Q: The target is the sulfur carrier subunit of molybdopterin synthase from an Acidobacteriota bacterium: MATDIVVEIVLFARIREVCDHKGHISVQVTDGARPVECFEVLCERFPGVRQFRSTLAVAVNEEYSDWEHVLCAGDVLSFIPPVSGG

The starting binder is a nanobody: EVQLLESGGGLVQPGGSLRLSCAASGRIGSNWIMGWFRQAPGKGREFVATITWSEGSTYYGDSVKGRFTISRDNSKNTAYLQMNSLRAEDTAVYYCAAFVDEPTDSGQYRLRYYWGQGTQVTVSS

This is the structural model for those sequences.
């Protein structure tokens, strides 16, 4: 049987701005889910986040990762927008 | 480099209260998020509460809403977790955490996660 897990998303920079300035969101996803599934849940709640999809990096816990990383309950996920240069 | 130092754990009866403290070394920046996670024996890490440093916005795990309160004191570089109406299922090691977007030497920013060593909370008759 598939079970749900809860993943914690911490939000910084412009991502926080389009999420009502929230610093933290918990999302419920199916066990075995990846950052892409968490991102879709976030977009359902905050549609403005989708504009960043192609430019965001992913970090899981303490490491930069990718959109295919398999998540565990209690993992801390962040979507990192690019830093603008001059 | 930032270090987080937890205190306030201990043994308490069901229905009792404890207050955890997490003192950070050095100055906490405005973009910090601080909070608490816990891990009970044989279980994965569970989110408890977070607070944004500059705005004071709080977020709580469902299992602790209405019983726990997170706060911060800027003058002491310290976050607090007031735990009321404690239950046996709250027994765990509680870890302070900080999530920080730090500047680098090149003028860019790097996400950093800081974790304390943990403090034991035991709720037992």
């Amino acid at each position: 049987m598939a079970t749900d897990i809860v993943v914690e998303i911490v939000l910084f920079a412009r991502i926080r701005e389009v999420c009502d300035h929230k610093g933290h969101i918990s999302v419920q996803v199916t066990d075995g889910a990846r950052p892409v599934e968490c991102f879709e849940v976030l977009c359902e709640r905050f549609p403005g986040v989708r504009q960043f999809r192609s430019t965001l990096a992913v970090a899981v816990n303490e490491e930069y990762s990718d959109w295919e990383h398999v998540l565990c309950a209690g993992d801390v996920l962040s979507f990192i927008p690019p830093v603008s240069g001059g | 480099e930032v270090q987080l130092l937890e205190s306030g754990g201990g043994l308490v009866q069901p229905g009792g209260s404890l207050r955890l403290s997490c003192a950070a070394s050095g100055r906490i920046g405005s973009n910090w998020i601080m909070g608490w996670f816990r891990q009970a024996p044989g279980k994965g890490r569970e989110f408890v509460a977070t607070i944004t440093w500059s705005e004071g916005s709080t977020y709580y795990g469902d299992s602790v809403k209405g019983r726990f309160t997170i706060s911060r004191d800027n003058s002491k570089n310290t976050a607090y977790l007031q735990m009321n109406s404690l239950r046996a299922e709250d027994t765990a090691v509680y870890y302070c955490a900080a999530f920080v977007d730090e500047p680098t030497d090149s003028g860019q920013y790097r996400l950093r996660y800081y974790w304390g060593q943990g403090t034991q909370v035991t709720v037992s008759s």

How does it sit?

A: These structures and all changes in binding are computed, and no measurement confirms them. Numbering runs sequentially along each chain, without an antibody scheme.

The binder's CDR3 covers a largely hydrophobic patch: F99 lies on target V10 and V76, L111 on target F12 and I80, and Y113 on target N61, E62 and V76. Binder F47, T50 and Y59 gather around target H24, while I33 in CDR1 meets target V10, F12 and G23. Each trial swaps binder residues in the reference, the best design so far.

Q: The first trial makes V100->A and L111->I in CDR3. V100 only grazes target F12, while L111 rests on F12 and I80. Which way does predicted binding move?

A: Upward, and this becomes the reference. Both positions keep their contacts, and binder Y59 and Y109 gain hydrogen bonds with target S26 and Y64. Isoleucine's branching may suit the patch, but neither swap can be credited alone.

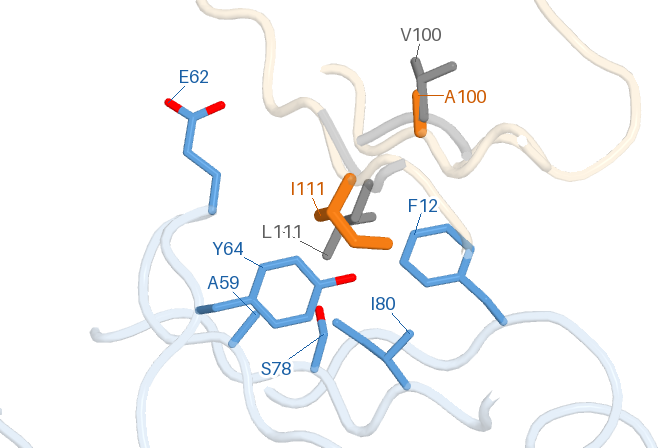
L111->I and V100->A near target F12 and I80, with old side chains gray, new ones orange and target residues blue. Each close-up shows one of several predicted models, with close polar atoms joined by dashes; the text follows the consensus of the predictions, so the two can differ.

Q: Y113->N replaces a CDR3 tyrosine that packs against target N61, E62 and V76 and hydrogen-bonds with E62 and S78. If I order it, should I expect better or worse binding?

A: Much better, by prediction, so it is carried forward. N113 still touches target V76 and bonds to E62 through its backbone, while binder Q108 reaches target Y64. Perhaps the smaller polar side chain lets the loop settle more comfortably.

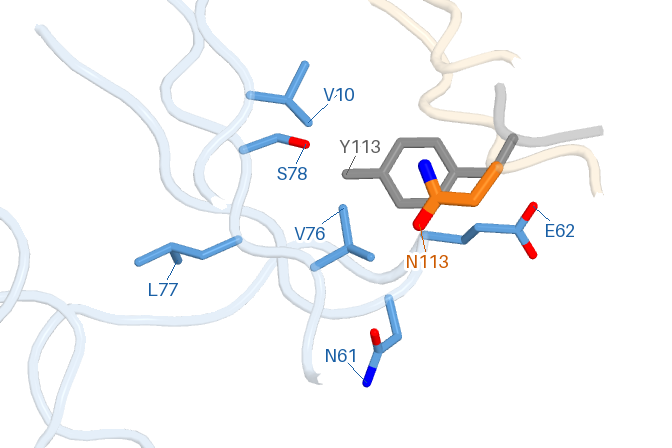
Y113->N beside target N61, E62, V76 and S78.

Q: D101 in CDR3 leans on target F12. Could D101->G boost binding?

A: No, predicted binding stays about level, and the reference stands. Glycine hardly reaches F12, and binder I111 loses some packing, but binder P103 and G107 pick up target V83. These changes may cancel.

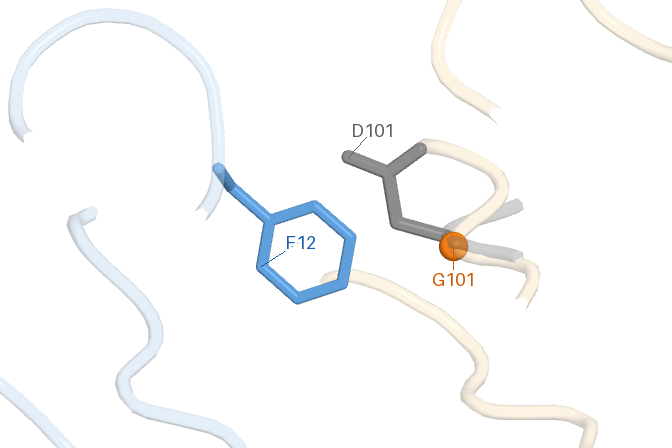
D101->G beside target F12.

Q: T50 in CDR2 packs against target H24 and hydrogen-bonds to it. Where does T50->A take binding?

A: Sharply downward in the prediction, so T50 stays. Alanine makes no lasting contact, and binder F47 and Y59 lose packing on target S26 and I25. Despite new hydrogen bonds from Y59, threonine's hydroxyl and snug fit are probably missed.

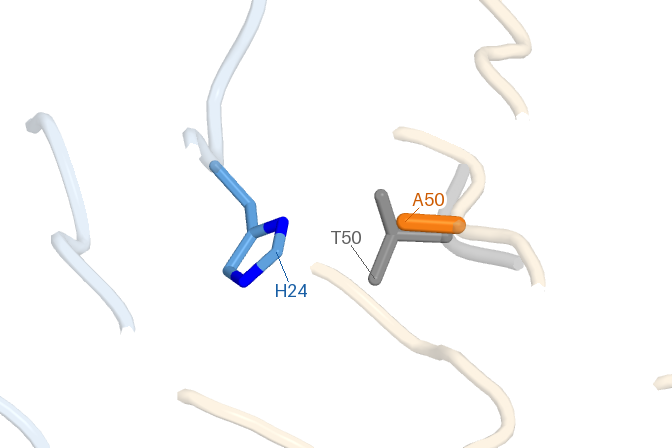
T50->A beside target H24.

Q: Q108 in CDR3 rests on target Y64. Is Q108->F a better or worse one to order?

A: Neither; predicted binding is about the same, and Q108 remains. The phenylalanine finds no steady partner, suggesting that this contact with Y64 contributes little.

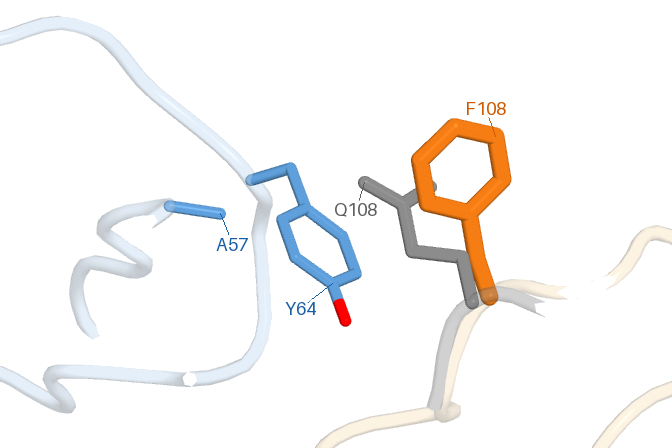
Q108->F near target A57 and Y64.

Q: Next come T52->I in CDR2, with G107->Y and I111->Y in CDR3. T52 brushes target R16, H21 and G23, G107 brushes V83, and I111 sits against A59, E62, Y64 and I80. Could these strengthen binding?

A: No, predicted binding falls steeply, and the reference stands. No reliable binding arrangement emerges. Tyrosine may be too bulky for the space at 111, though any of the swaps could be responsible.

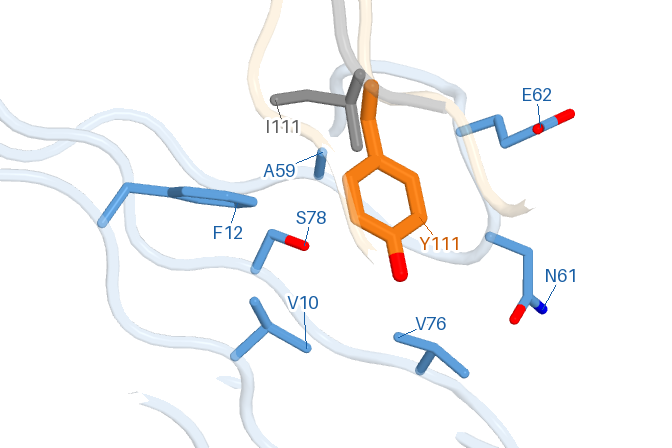
I111->Y laid onto the reference pose, near target F12, A59 and E62.

Q: Consider N31->Q in CDR1, with G107->S and Y109->I in CDR3. The backbones of N31 and Y109 bond to target R16 and Y64 respectively; Y109 also packs on target V83, which G107 skims. Which way does binding go?

A: Upward, as modelled, and all three swaps enter the reference. Both backbone bonds survive. Q31 adds a hydrogen bond to the backbone of target A13, I109 packs on target I80 instead of V83, and S107 still only skims V83. Glutamine's reach and isoleucine's hydrophobic fit are plausible contributors.

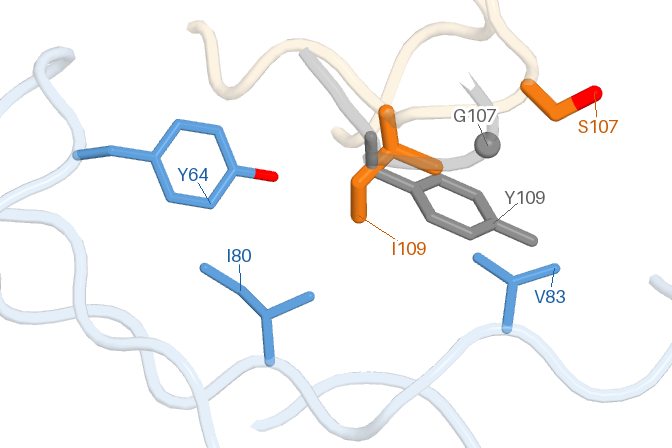
Y109->I and G107->S near target Y64, I80 and V83.

Q: In CDR3, Q108 touches target Y64, and R112 forms a salt bridge with target E62. Would Q108->I with R112->Y be a better or worse order?

A: Far worse, by prediction, so neither is kept. The complex cannot be modelled with confidence. Since position 108 tolerated phenylalanine, suspicion falls on the lost charge pair, though that swap is not isolated.

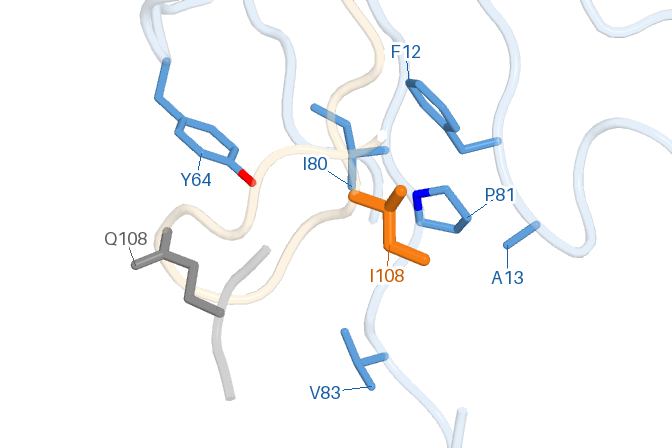
Q108->I laid onto the reference pose, near target Y64, I80 and V83.

Q: Y59 in CDR2 lies along target K22, H24 and I25 and bonds to the S26 backbone. F99 in CDR3 covers target V10 and V76. Could Y59->E with F99->M boost binding?

A: No, expected binding drops greatly, and the reference holds. E59 gains a salt bridge with target K22 but gives up the other contacts, while M99 reaches only V10. A charge pair apparently cannot replace the two rings' broad packing.

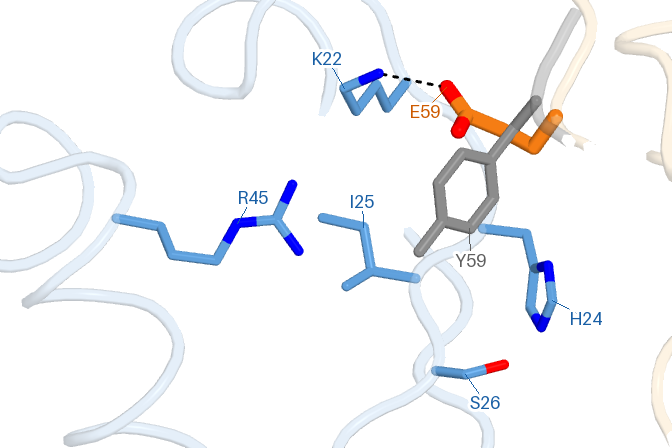
Y59->E beside target K22, H24, I25 and S26.

Q: Now take I33->T in CDR1, with I111->V and R112->F in CDR3. I33 meets target R16 and G23, I111 meets F12, A59 and I80, and R112 pairs with E62. In what direction does binding move?

A: Far downward in the prediction, with no trustworthy placement, so all are dropped. Trimming two hydrophobic side chains and removing the salt bridge could each do harm.

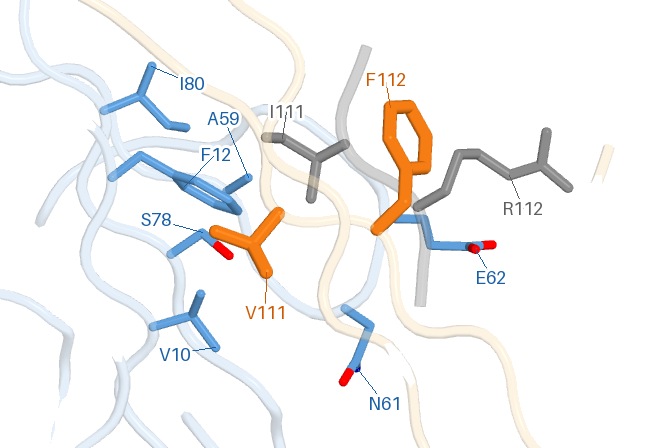
I111->V and R112->F laid onto the reference pose, near target F12, E62 and I80.

Q: Q31->N and I111->L restore two starting residues. Q31 bonds with target A13 and R16, and I111 contacts target F12, A59 and I80. Should I expect better or worse if I order this?

A: Predicted binding is worse, so Q31 and I111 stay. N31 loses the A13 bond and L111 misses A59, although binder I33 and T52 gain packing. Side-chain length at 31, branching at 111, or both may matter.

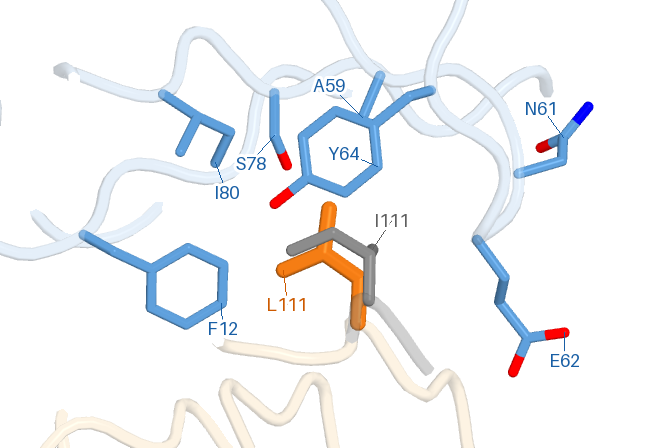
I111->L near target F12, A59 and I80.

Q: Could F99->L, replacing the ring on target V10 and V76, improve binding?

A: No, computed binding is much weaker, and F99 stays. No dependable pose is found. Leucine is also hydrophobic, so the site probably needs phenylalanine's size or flat shape.

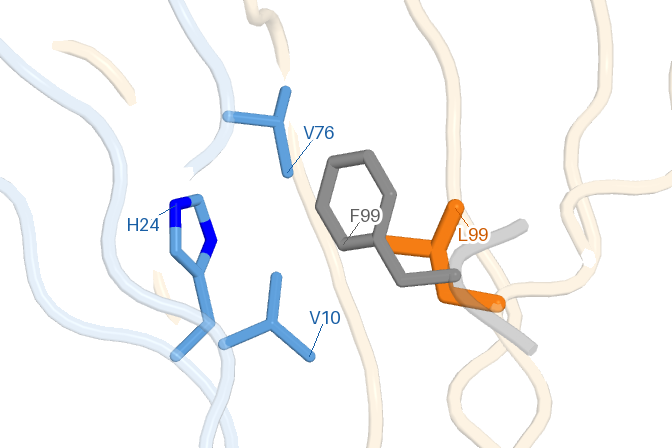
F99->L near target V10, H24 and V76.

Q: This trial combines Q31->Y, T58->W and A100->N, one in each CDR. Q31 bonds with target A13 and R16, while T58 and A100 barely reach target K22 and F12 respectively. Where does binding go?

A: Steeply down, as modelled, leaving the reference unchanged. Y31 packs on target F12, A13 and R16 but loses the A13 bond, and W58 and N100 add nothing. Binder F47 and Y59 lose target S26, and I111 loses A59, so the added bulk may unsettle the wider fit.

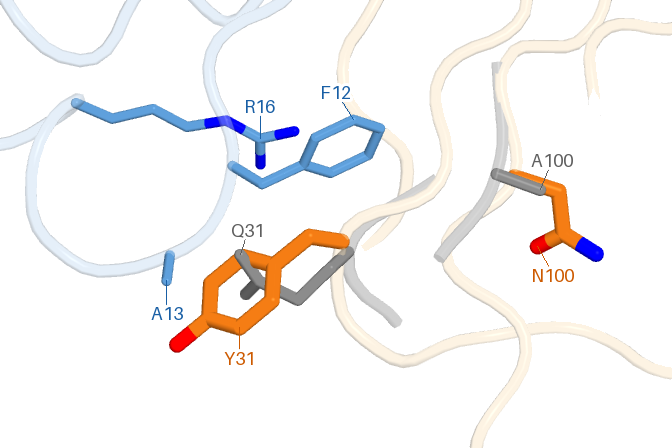
Q31->Y and A100->N near target F12, A13 and R16.

Q: T50->I replaces the threonine that packs and bonds with target H24. Is it better or worse to order?

A: Far worse, by prediction, with no convincing pose, so T50 remains. Isoleucine keeps the branching but is larger and lacks the hydroxyl. Together with alanine's result, this suggests that H24 favors a small hydrogen-bonding partner.

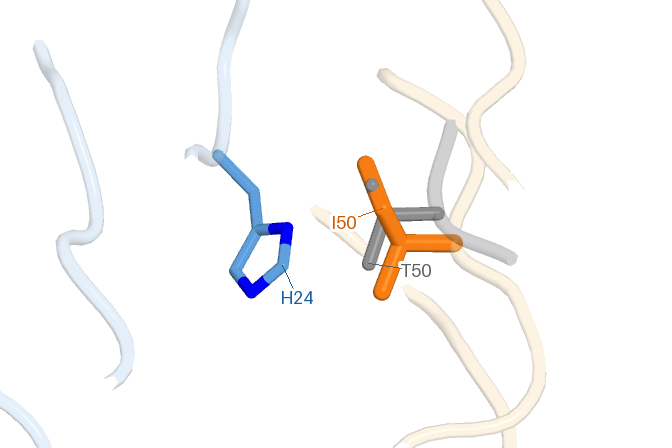
T50->I beside target H24.

Q: Could F99->R, at the contact with target V10 and V76, boost binding?

A: No, predicted binding falls heavily, and the swap is discarded. The binder adopts a different pose, with R99 touching target V41 and pairing with target E44. The original valine patch presumably accommodates a charge poorly.

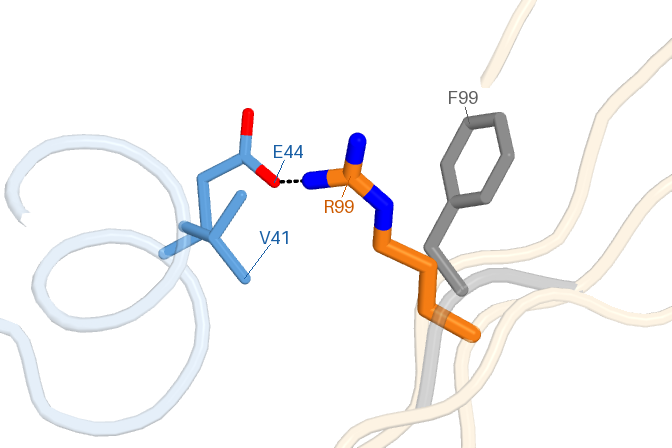
F99->R near target V41 and E44, with the reference laid onto the variant's pose.

Q: T52 in CDR2 lightly touches target R16, H21 and G23. Which way, if any, does T52->N move binding?

A: Predicted binding stays roughly put, as does the reference. N52 bonds to the backbone of target H21, and binder Y59 gains bonds nearby, but binder Q31 and T50 lose theirs to target A13 and H24. It looks like an even trade.

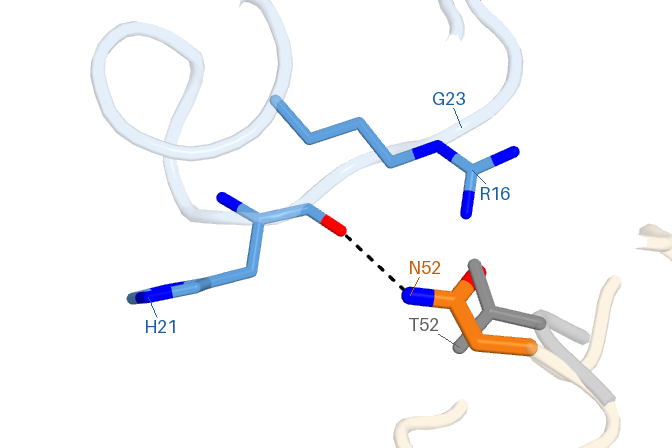
T52->N beside target R16, H21 and G23.

Q: Q31 bonds with target A13 and R16, and T50 with target H24. Would Q31->S with T50->Q be better or worse to order?

A: Much worse, as computed, and neither is kept. The binder sits differently, and neither new residue holds a steady contact. Both remain polar, so hydrogen bonding here probably also requires the appropriate length.

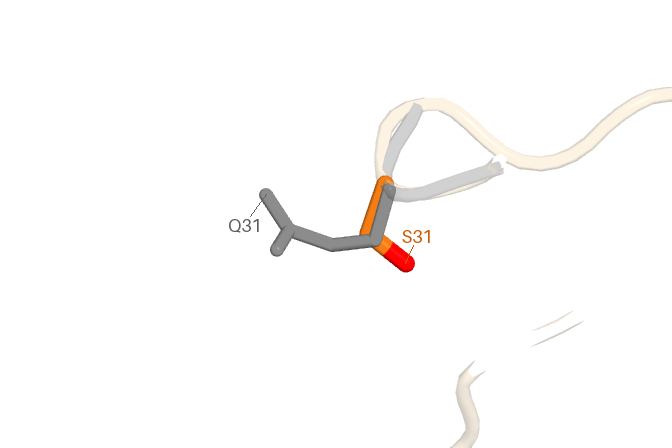
Q31->S, with the reference laid onto the variant's pose and no target residue close enough to draw.

Q: Which design is best overall?

A: The one carrying N31->Q, V100->A, G107->S, Y109->I, L111->I and Y113->N. It has a confidently modelled interface and is predicted to bind far better than the start: EVQLLESGGGLVQPGGSLRLSCAASGRIGSQWIMGWFRQAPGKGREFVATITWSEGSTYYGDSVKGRFTISRDNSKNTAYLQMNSLRAEDTAVYYCAAFADEPTDSSQIRIRNYWGQGTQVTVSS

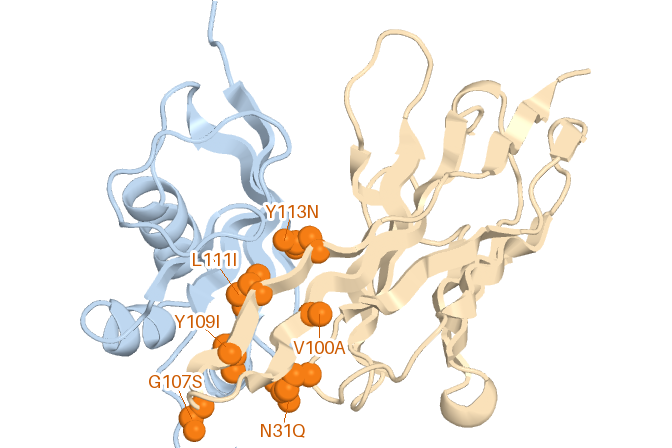
The final complex, with the target pale blue, the binder pale orange and side chains that differ from the start as orange spheres.

Q: What does this target want from a binder?

A: The predictions favor phenylalanine at binder position 99 over target V10 and V76, threonine at 50 against target H24, and compact asparagine rather than tyrosine at 113 beside target N61 and E62. Single swaps support each of these.

Combined swaps suggest, less certainly, isoleucines at 109 and 111 for the target's F12, A59 and I80 patch, glutamine at 31 to reach target A13, tyrosine at 59 along target K22 to S26, and arginine at 112 opposite target E62. Binder positions 52, 101 and 108 each tolerate the one substitution tried alone.

The predictions argue against shrinking or charging position 99, replacing T50, giving up the salt bridge at 112, or adding several bulky residues at once.